The target was a DUF370 domain-containing protein from Eubacteriales.

Target sequence: MYVHIGQDYMLPVRDIVSVFDLDTATWSKHTRSLIARLSDEGRVVTACEDLPKSAVLCDGALGEILYISQLSPAVLARRIQNGTTGL

Starting antibody Fv, numbered sequentially along each chain: VH: QVQLQESGPGLVKPSETLSLTCTVSGGSVSSNHWSWIRQPPGKGLEWIGYILLDGNTSYNPSLKSRVTISVDTAKNQFSLNLNSVTAADTAVYYCARLRVELDIDRGLIMIFDVWGQGTPVTVSS VL: DIVMTQSPLSLPVTPGEPASMSCRSSQSLVASNGQTYLDWYLQKPGQSPQLLIYLASIRASGVSDRFSGSGSGTNFTLKISRVEAEDVGVYYCMQARQSPFTFGPGTKVDIK

The two are predicted to dock like this:
């Protein structure tokens, strides 16, 4: 089962660990530390051209990857729950 | 610290395929994003494309039909293939690391922070 | 594609004096996060490009504070407060606002 997160990116739902809102005023200390570490390790991938709204943490065959999406956390959560691509 | 070195033929005949490799040292090819950029003689820089650590690629539309970027994890290298070359493809070719970061204060950052020395390629009969 | 232009294309300079060059984009480089995705690279003679400035005004690690970038929207400036002989080369602006990434034609800085 895969979810579409923007552009041509399809993520296996099984690999998704967390979805973060990119309104940085809402970031916890733990979220800030996690994102800083992933940035330092070069593990950030963009799946949007302009307005990033969410970050999707995956931990699969390639290890931890943080995907930056233009879709809101609410939209992504709905797509993950429904198991649908792009609807 | 990551270091990059381009290698490949300096001379390619028209209509053939240009194949270049970039050897990565001081880091893993599978843990970074990579790009190719070229510079025709006496001219400015042109971005060719990138490959992200998950294998996804993005290419300049002007070259997209002819270009492939790929990774060889066993050799710790990434590569450029450019099909059907013409004299217009004569250039110095650079490999580079694409750095992608998400910073609390600055947001999304995408920069070319490490570059190879460049390898000249001439397309001629 | 976003077209980048630079002026002047050739900039003769005198060591010890300030220098300034311009870059212009065909559309705004400001993203919705408020940041301006304009970078500056220097290519010294016989060398590969090196990053000087990103996000219009942030100096890359190890870059002298003699370099400063400014601007937003479509009009950008790179300044050198006190030119040194090692500053000769071609200065390229590049937009990282959207794919494809595009470079300006360069400003060639030479000693008079």
């Amino acid at each position: 089962m895969y979810v579409h997160i923007g552009q041509d990116y399809m993520l296996p739902v099984r690999d998704i660990v967390s979805v973060f809102d990119l309104d940085t005023a809402t970031w916890s200390k733990h979220t800030r530390s996690l994102i800083a570490r992933l940035s330092d390790e070069g593990r950030v991938v963009t799946a949007c051209e302009d307005l990033p709204k969410s970050a999707v943490l995956c931990d699969g065959a390639l290890g931890e990857i943080l995907y930056i999406s233009q879709l809101s956390p609410a939209v992504l959560a709905r797509r993950i729950q429904n198991g649908t691509t792009g609807l | 610290q990551v270091q990059l070195q381009e290698s490949g033929p300096g001379l390619v005949k028209p209509s053939e395929t240009l194949s270049l490799t970039c050897t990565v040292s001081g880091g893993s090819v599978s843990s970074n994003h990579w790009s190719w950029i070229r510079q025709p003689p006496g001219k400015g820089l042109e971005w060719i494309g990138y490959i992200l650590l998950d294998g996804n690629t993005s290419y300049n539309p002007s070259l997209k039909s002819r270009v492939t970027i790929s990774v060889d994890t066993a050799k710790n290298q990434f590569s450029l293939n450019l099909n059907s070359v013409t004299a217009a493809d004569t250039a110095v070719y650079y490999c580079a690391r694409l750095r992608v970061e998400l910073d609390i204060d600055r947001g999304l950052i995408m920069i070319f922070d490490v570059w190879g020395q460049g390898t000249p390629v001439t397309v001629s009969s | 594609d976003i077209v980048m232009t630079q002026s002047p294309l050739s900039l003769p300079v005198t060591p010890g004096e300030p220098a300034s060059m311009s870059c212009r984009s065909s559309q705004s480089l400001v993203a919705s996060n408020g940041q301006t995705y304009l970078d500056w690279y220097l290519q010294k003679p016989g060398q590969s490009p090196q990053l000087l400035i990103y996000l219009a005004s942030i100096r890359a690690s190890g870059v002298s504070d003699r370099f400063s970038g400014s601007g937003s929207g479509t009009n950008f400036t790179l300044k050198i407060s006190r030119v040194e002989a090692e500053d000769v080369g071609v200065y390229y602006c590049m937009q990282a606002r959207q794919s494809p990434f595009t470079f300006g034609p360069g400003t060639k800085v030479d000693i008079k």

All structures and outcomes here came from computational prediction, and none was confirmed by experiment.

## Mutant 1: heavy R99N, light R97Y

Heavy R99 in CDR-H3 hydrogen-bonded to the backbone of target S39 and D40, and light R97 in CDR-L3 formed a salt bridge with target D50. The mutant underperformed the starting design in silico. Neither replacement held a steady contact, suggesting that these acidic patches suited long, positive side chains.

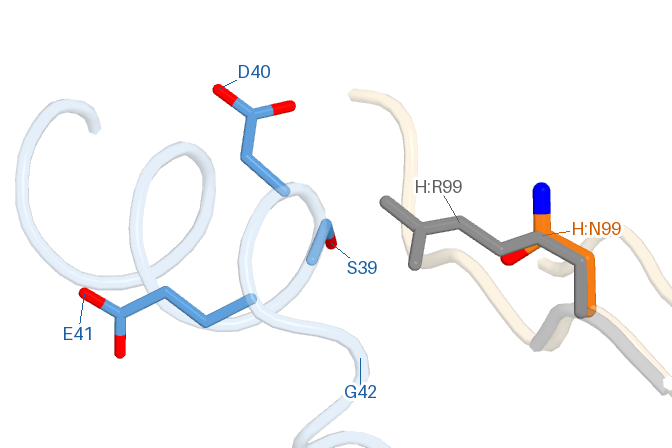
Heavy R99N near target S39, D40, E41 and G42, with the old side chain gray, the new one orange and the target blue. In every panel, a dashed line is a polar contact in that particular model; the text goes by what most predictions agree on, which may be fewer bonds.

## Mutant 2: heavy N56D, heavy V100N

N56 in CDR-H2 rested against target Y9, and V100 in CDR-H3 against target V44. The pair was predicted to be very harmful, and no reliable binding pose emerged. Placing a polar amide against valine or a charge against an aromatic ring may have been costly.

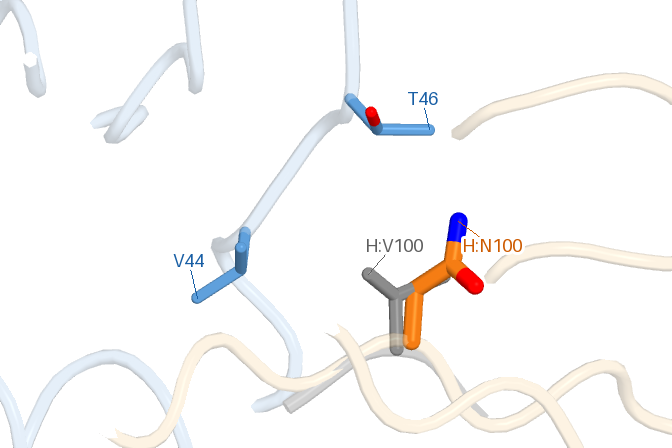
Heavy V100N, overlaid on the earlier pose, near target V44 and T46.

## Mutant 3: heavy E101I, light S99K

Heavy E101 lay against target S39, while light S99 in CDR-L3 had no stable partner. This mutant outperformed the baseline in silico and replaced it. I101 still met S39 and K99 found no partner, so the contacts did not explain the gain.

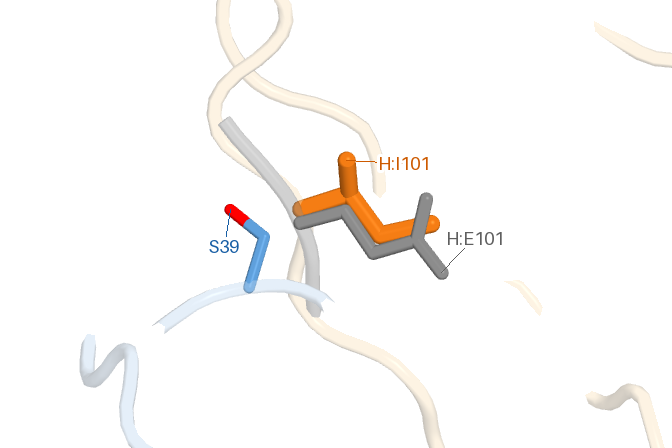
Heavy E101I beside target S39.

## Mutant 4: heavy L53Y, light N33D

Heavy L53 in CDR-H2 sat against target R43, V45 and I65, while light N33 in CDR-L1 made no lasting contact. Together the edits were predicted to be harmful. Y53 hydrogen-bonded to R43 and the L62 backbone and kept I65, but lost V45. D33 only grazed target L51. The lost hydrophobic contact, or a new acid near target D50, may have outweighed the added bonds.

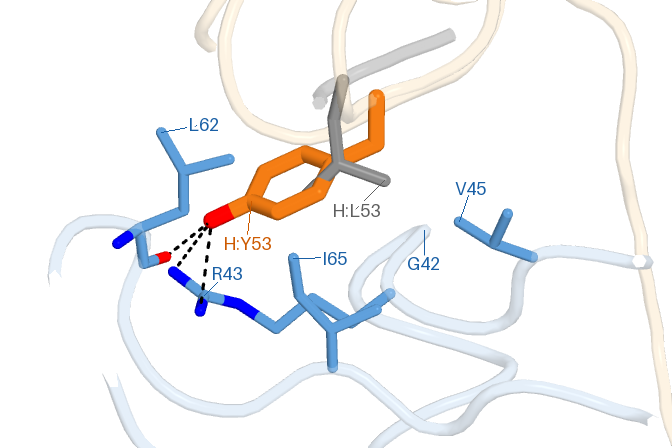
Heavy L53Y among target G42, R43, V45, L62 and I65.

## Mutant 5: heavy S31E, light N33Y

Heavy S31 in CDR-H1 brushed target E41, G42 and R43, and light N33 had no regular partner. The edits were predicted to be harmless, but were not kept. E31 stayed peripheral, while Y33 leaned on target P52 and hydrogen-bonded to the L22 and P52 backbones, without any net benefit.

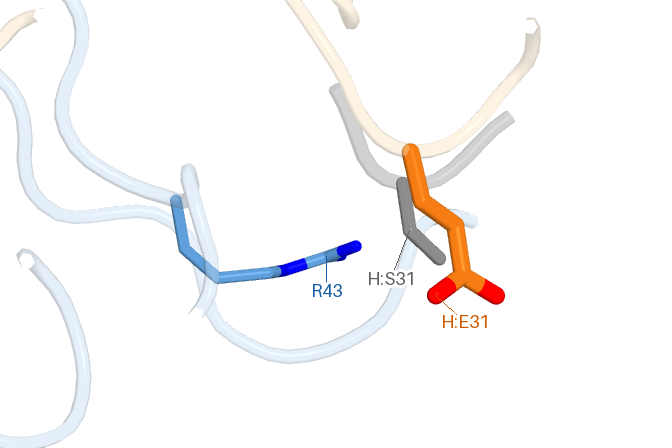
Heavy S31E near target R43.

## Mutant 6: heavy S31A, heavy V100P

S31 skimmed target E41 through R43, and V100 contacted target V44. In silico, this mutant underperformed. A31 remained marginal and P100 still reached V44, but heavy I104 lost its contact with target T24. Proline restricts the backbone and may have shifted CDR-H3, though its effect was not isolated.

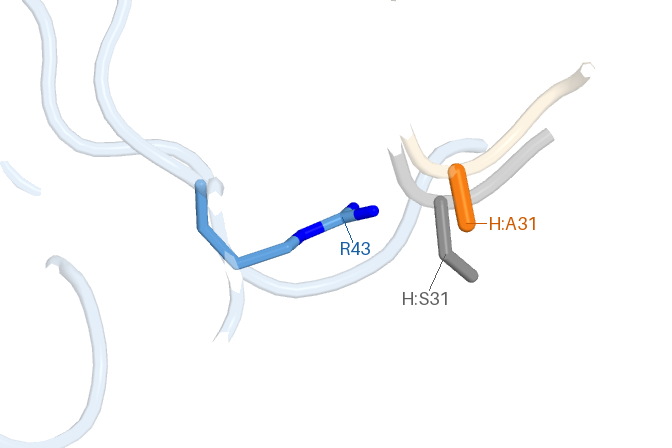
Heavy S31A near target R43.

## Mutant 7: heavy N56T, light S32A

Heavy N56 touched target Y9, and light S32 in CDR-L1 hydrogen-bonded to target D50 and the L51 backbone. The changes were predicted to be neutral, so the baseline stayed. T56 added a hydrogen bond to Y9, while A32 traded its bonds for nonpolar contact with L51. Gain and loss may have cancelled.

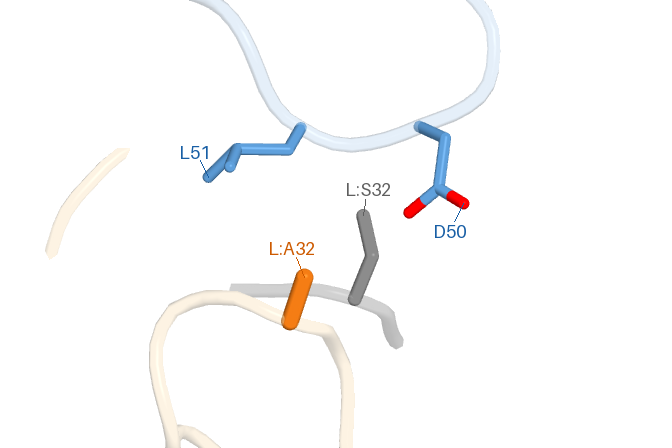
Light S32A beside target D50 and L51.

## Mutant 8: heavy D54E, heavy L102I

D54 in CDR-H2 hydrogen-bonded to target Y67. L102 in CDR-H3 nestled among target L22, W27 and I35, with a backbone hydrogen bond to S39. The mutant underperformed by a wide margin in silico. The longer E54 left Y67 for Y9 and V45. I102 kept I35 and S39 but exchanged L22 and W27 for I68, and heavy I104 lost target T24. Isoleucine branches closer to the backbone and may have fitted this hydrophobic pocket poorly.

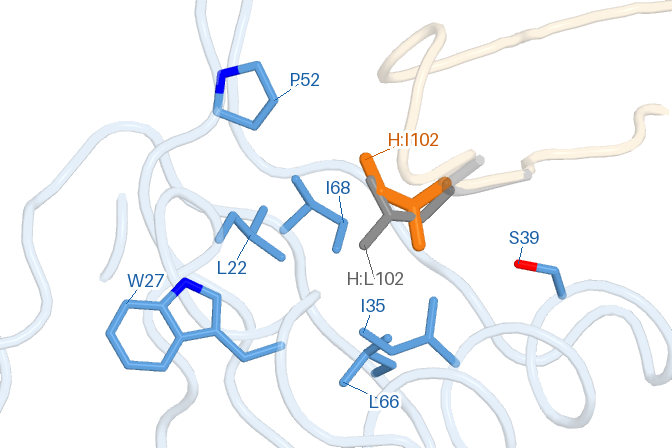
Heavy L102I among target L22, W27, I35, S39, P52, L66 and I68.

## Mutant 9: heavy L52F

L52 in CDR-H2 hardly reached target Y9 and V45. This single edit was predicted to be helpful and joined the baseline. F52 settled against target V45 and I65, its larger ring probably filling hydrophobic space that leucine left open.

CDR-H1 also adjusted: heavy S31 and N32 gained hydrogen bonds to the backbone of target E41 and G42, respectively, and heavy H33 swapped its bond to the V44 backbone for contact with V45. Heavy R99 lost its bond to the S39 backbone.

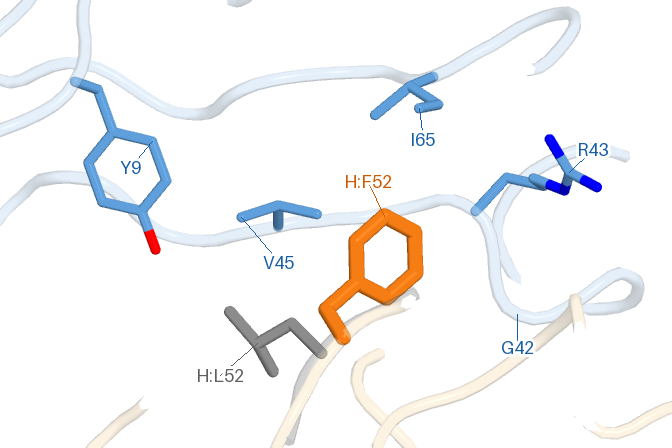
Heavy L52F among target Y9, G42, R43, V45 and I65.

## Mutant 10: heavy H33N, light Q98K

Heavy H33 leaned on target V45, while light Q98 in CDR-L3 had no consistent contact. The pair performed about like the baseline in silico and was dropped. N33 hydrogen-bonded to the target V44 backbone, and K98 remained unengaged. Heavy S31 and N32 lost their bonds, perhaps offset by new CDR-H2 contacts with target V45, T46 and Y67.

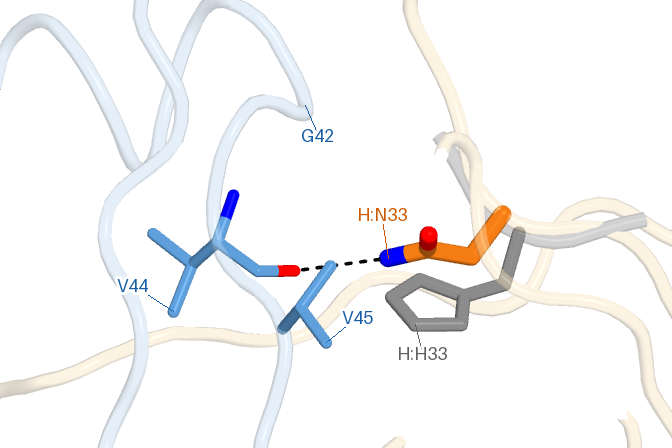
Heavy H33N near target G42, V44 and V45.

## Mutant 11: heavy F52L, heavy L102I

F52 covered target V45 and I65, and L102 occupied the target's L22, W27 and I35 pocket. The combination was predicted to be strongly harmful. L52 made only glancing contacts, the heavy S31 and N32 bonds disappeared, and I102 again gave up L22 and W27. Two large losses sharing L102I pointed toward that pocket, although the edit was never tested alone.

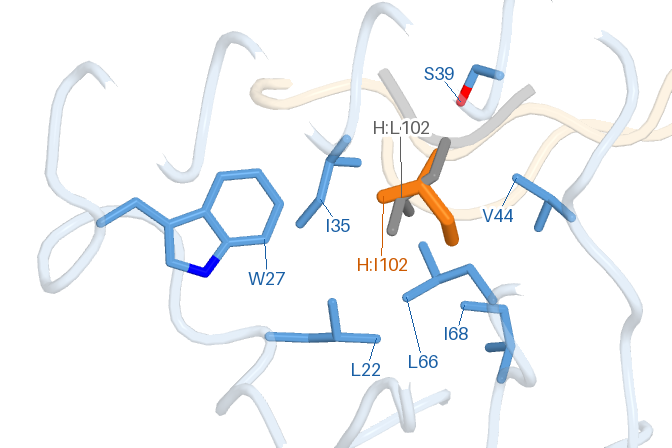
Heavy L102I among target L22, W27, I35, S39, V44, L66 and I68.

## Mutant 12: heavy N32Y, heavy D54N

N32 shared a backbone-to-backbone hydrogen bond with target G42, and D54 bonded to target Y67. These edits were predicted to be harmless, and the baseline stood. Y32 kept its backbone bond, lay along E41 and G42, and bonded to the D40 backbone. N54 retained Y67, suggesting that length mattered more than charge there.

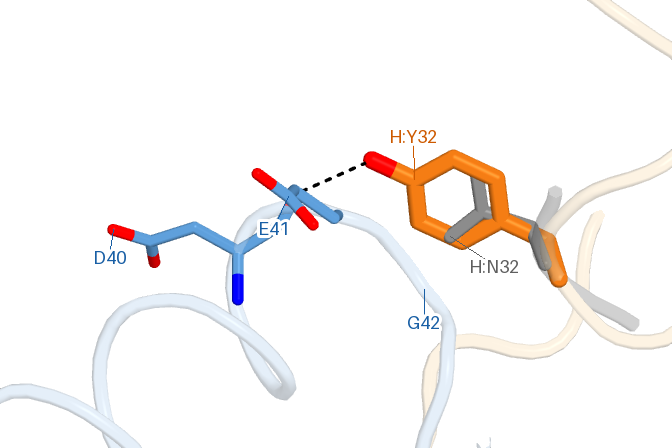
Heavy N32Y beside target D40, E41 and G42.

## Mutant 13: heavy S58N, light A31I

Heavy S58 in CDR-H2 had no steady partner, and light A31 in CDR-L1 just grazed target D50. The mutant outperformed the baseline in silico, and both edits were carried forward. N58 only brushed target Y9, whereas I31 pressed against D50 and light N33 gained contact with target L51. Fuller coverage of this loop was a plausible, though unisolated, cause.

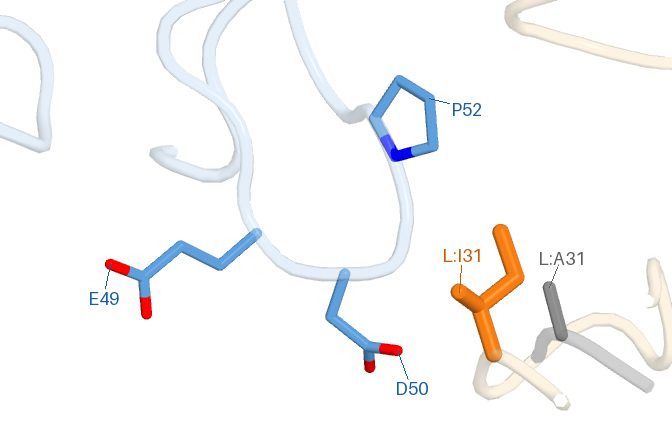
Light A31I near target E49, D50 and P52.

## Mutant 14: heavy F52L, light I31A

Heavy F52 contacted target V45 and I65, and light I31 met target D50. Reverting both was predicted to be harmful. Heavy L53 picked up V45 and I65, but L52 scarcely reached the target, A31 lost D50, and the heavy S31 and N32 bonds vanished. This was consistent with a preference for bulk at both sites.

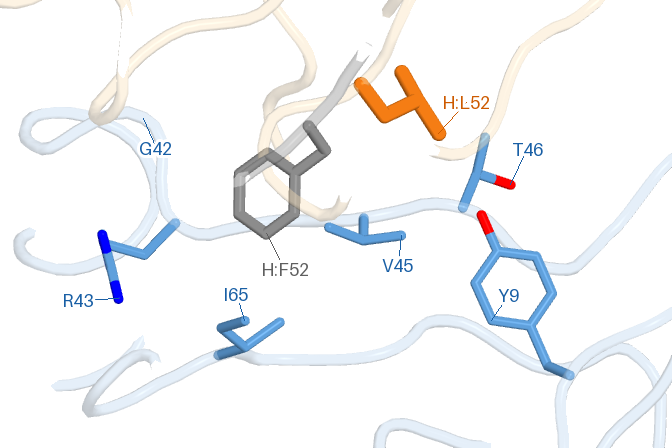
Heavy F52L among target Y9, G42, R43, V45, T46 and I65.

## Mutant 15: heavy I101E

I101 rested on target S39. Restoring glutamate made little difference in silico, and isoleucine stayed. E101 kept the contact, although heavy R99 lost its salt bridge with target D40. The gain in mutant 3 may therefore have involved light S99K or depended on the earlier background.

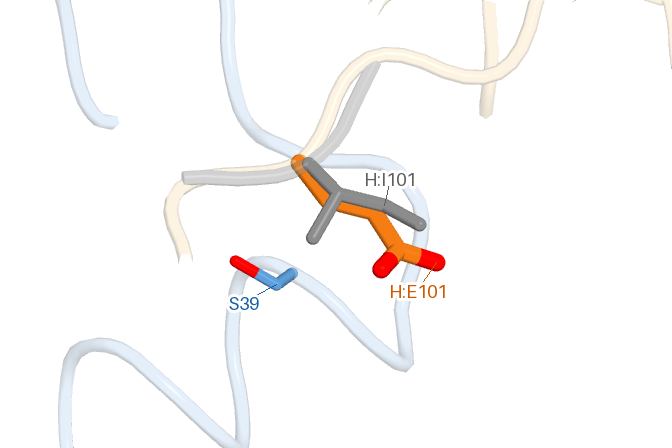
Heavy I101E beside target S39.

## Mutant 16: heavy S30W, heavy I101T

S30 in CDR-H1 lightly touched target R43, and I101 contacted target S39. The edits were predicted to be neutral and were not adopted. W30 reached target L62 and bonded to R43 through its backbone, heavy F52 gained R43, and T101 kept S39. Both edited sites seemed tolerant.

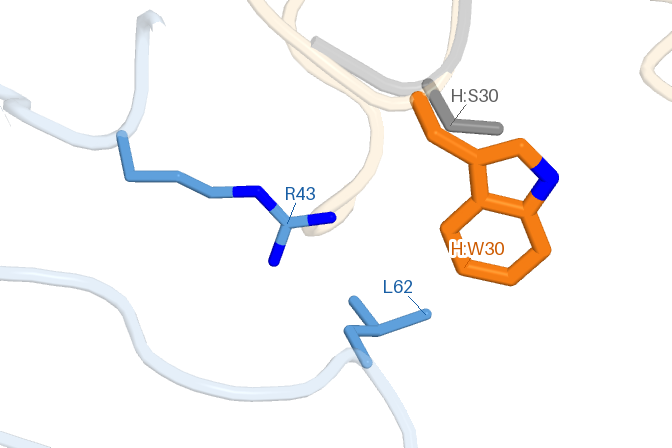
Heavy S30W near target R43 and L62.

## What the predictions favored

The best design was mutant 13, carrying heavy L52F, S58N and E101I with light A31I and S99K. It far outperformed the start in silico, with a confidently predicted interface.

Final sequence: VH: QVQLQESGPGLVKPSETLSLTCTVSGGSVSSNHWSWIRQPPGKGLEWIGYIFLDGNTNYNPSLKSRVTISVDTAKNQFSLNLNSVTAADTAVYYCARLRVILDIDRGLIMIFDVWGQGTPVTVSS VL: DIVMTQSPLSLPVTPGEPASMSCRSSQSLVISNGQTYLDWYLQKPGQSPQLLIYLASIRASGVSDRFSGSGSGTNFTLKISRVEAEDVGVYYCMQARQKPFTFGPGTKVDIK

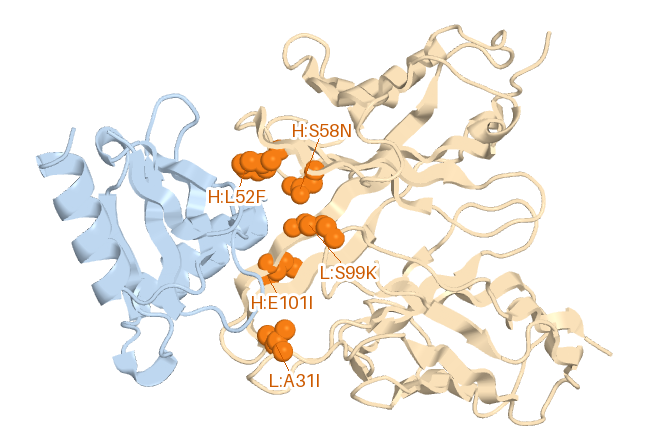
The final complex, with the target pale blue, the binder pale orange and side chains changed from the start as orange spheres.

The predictions favored hydrophobic side chains shaped to the target: phenylalanine at heavy 52 against V45 and I65, valine at heavy 100 against V44, and leucine at heavy 102 among L22, W27 and I35, with heavy I104 also covering W27. Only the phenylalanine's benefit was isolated.

Around these, they favored keeping arginine at heavy 99 and light 97, facing target D40 and the E49 and D50 loop, a short hydrogen-bonding residue at heavy 54 for target Y67, and probably isoleucine at light 31 against D50. Heavy 101 accepted varied chemistry.

The edits to avoid, each seen only in pairs, were chiefly heavy L102I, V100N, N56D and D54E, followed by heavy V100P, heavy L53Y, light N33D and removal of the two arginines. Extra hydrogen bonds at the rim often brought no predicted gain.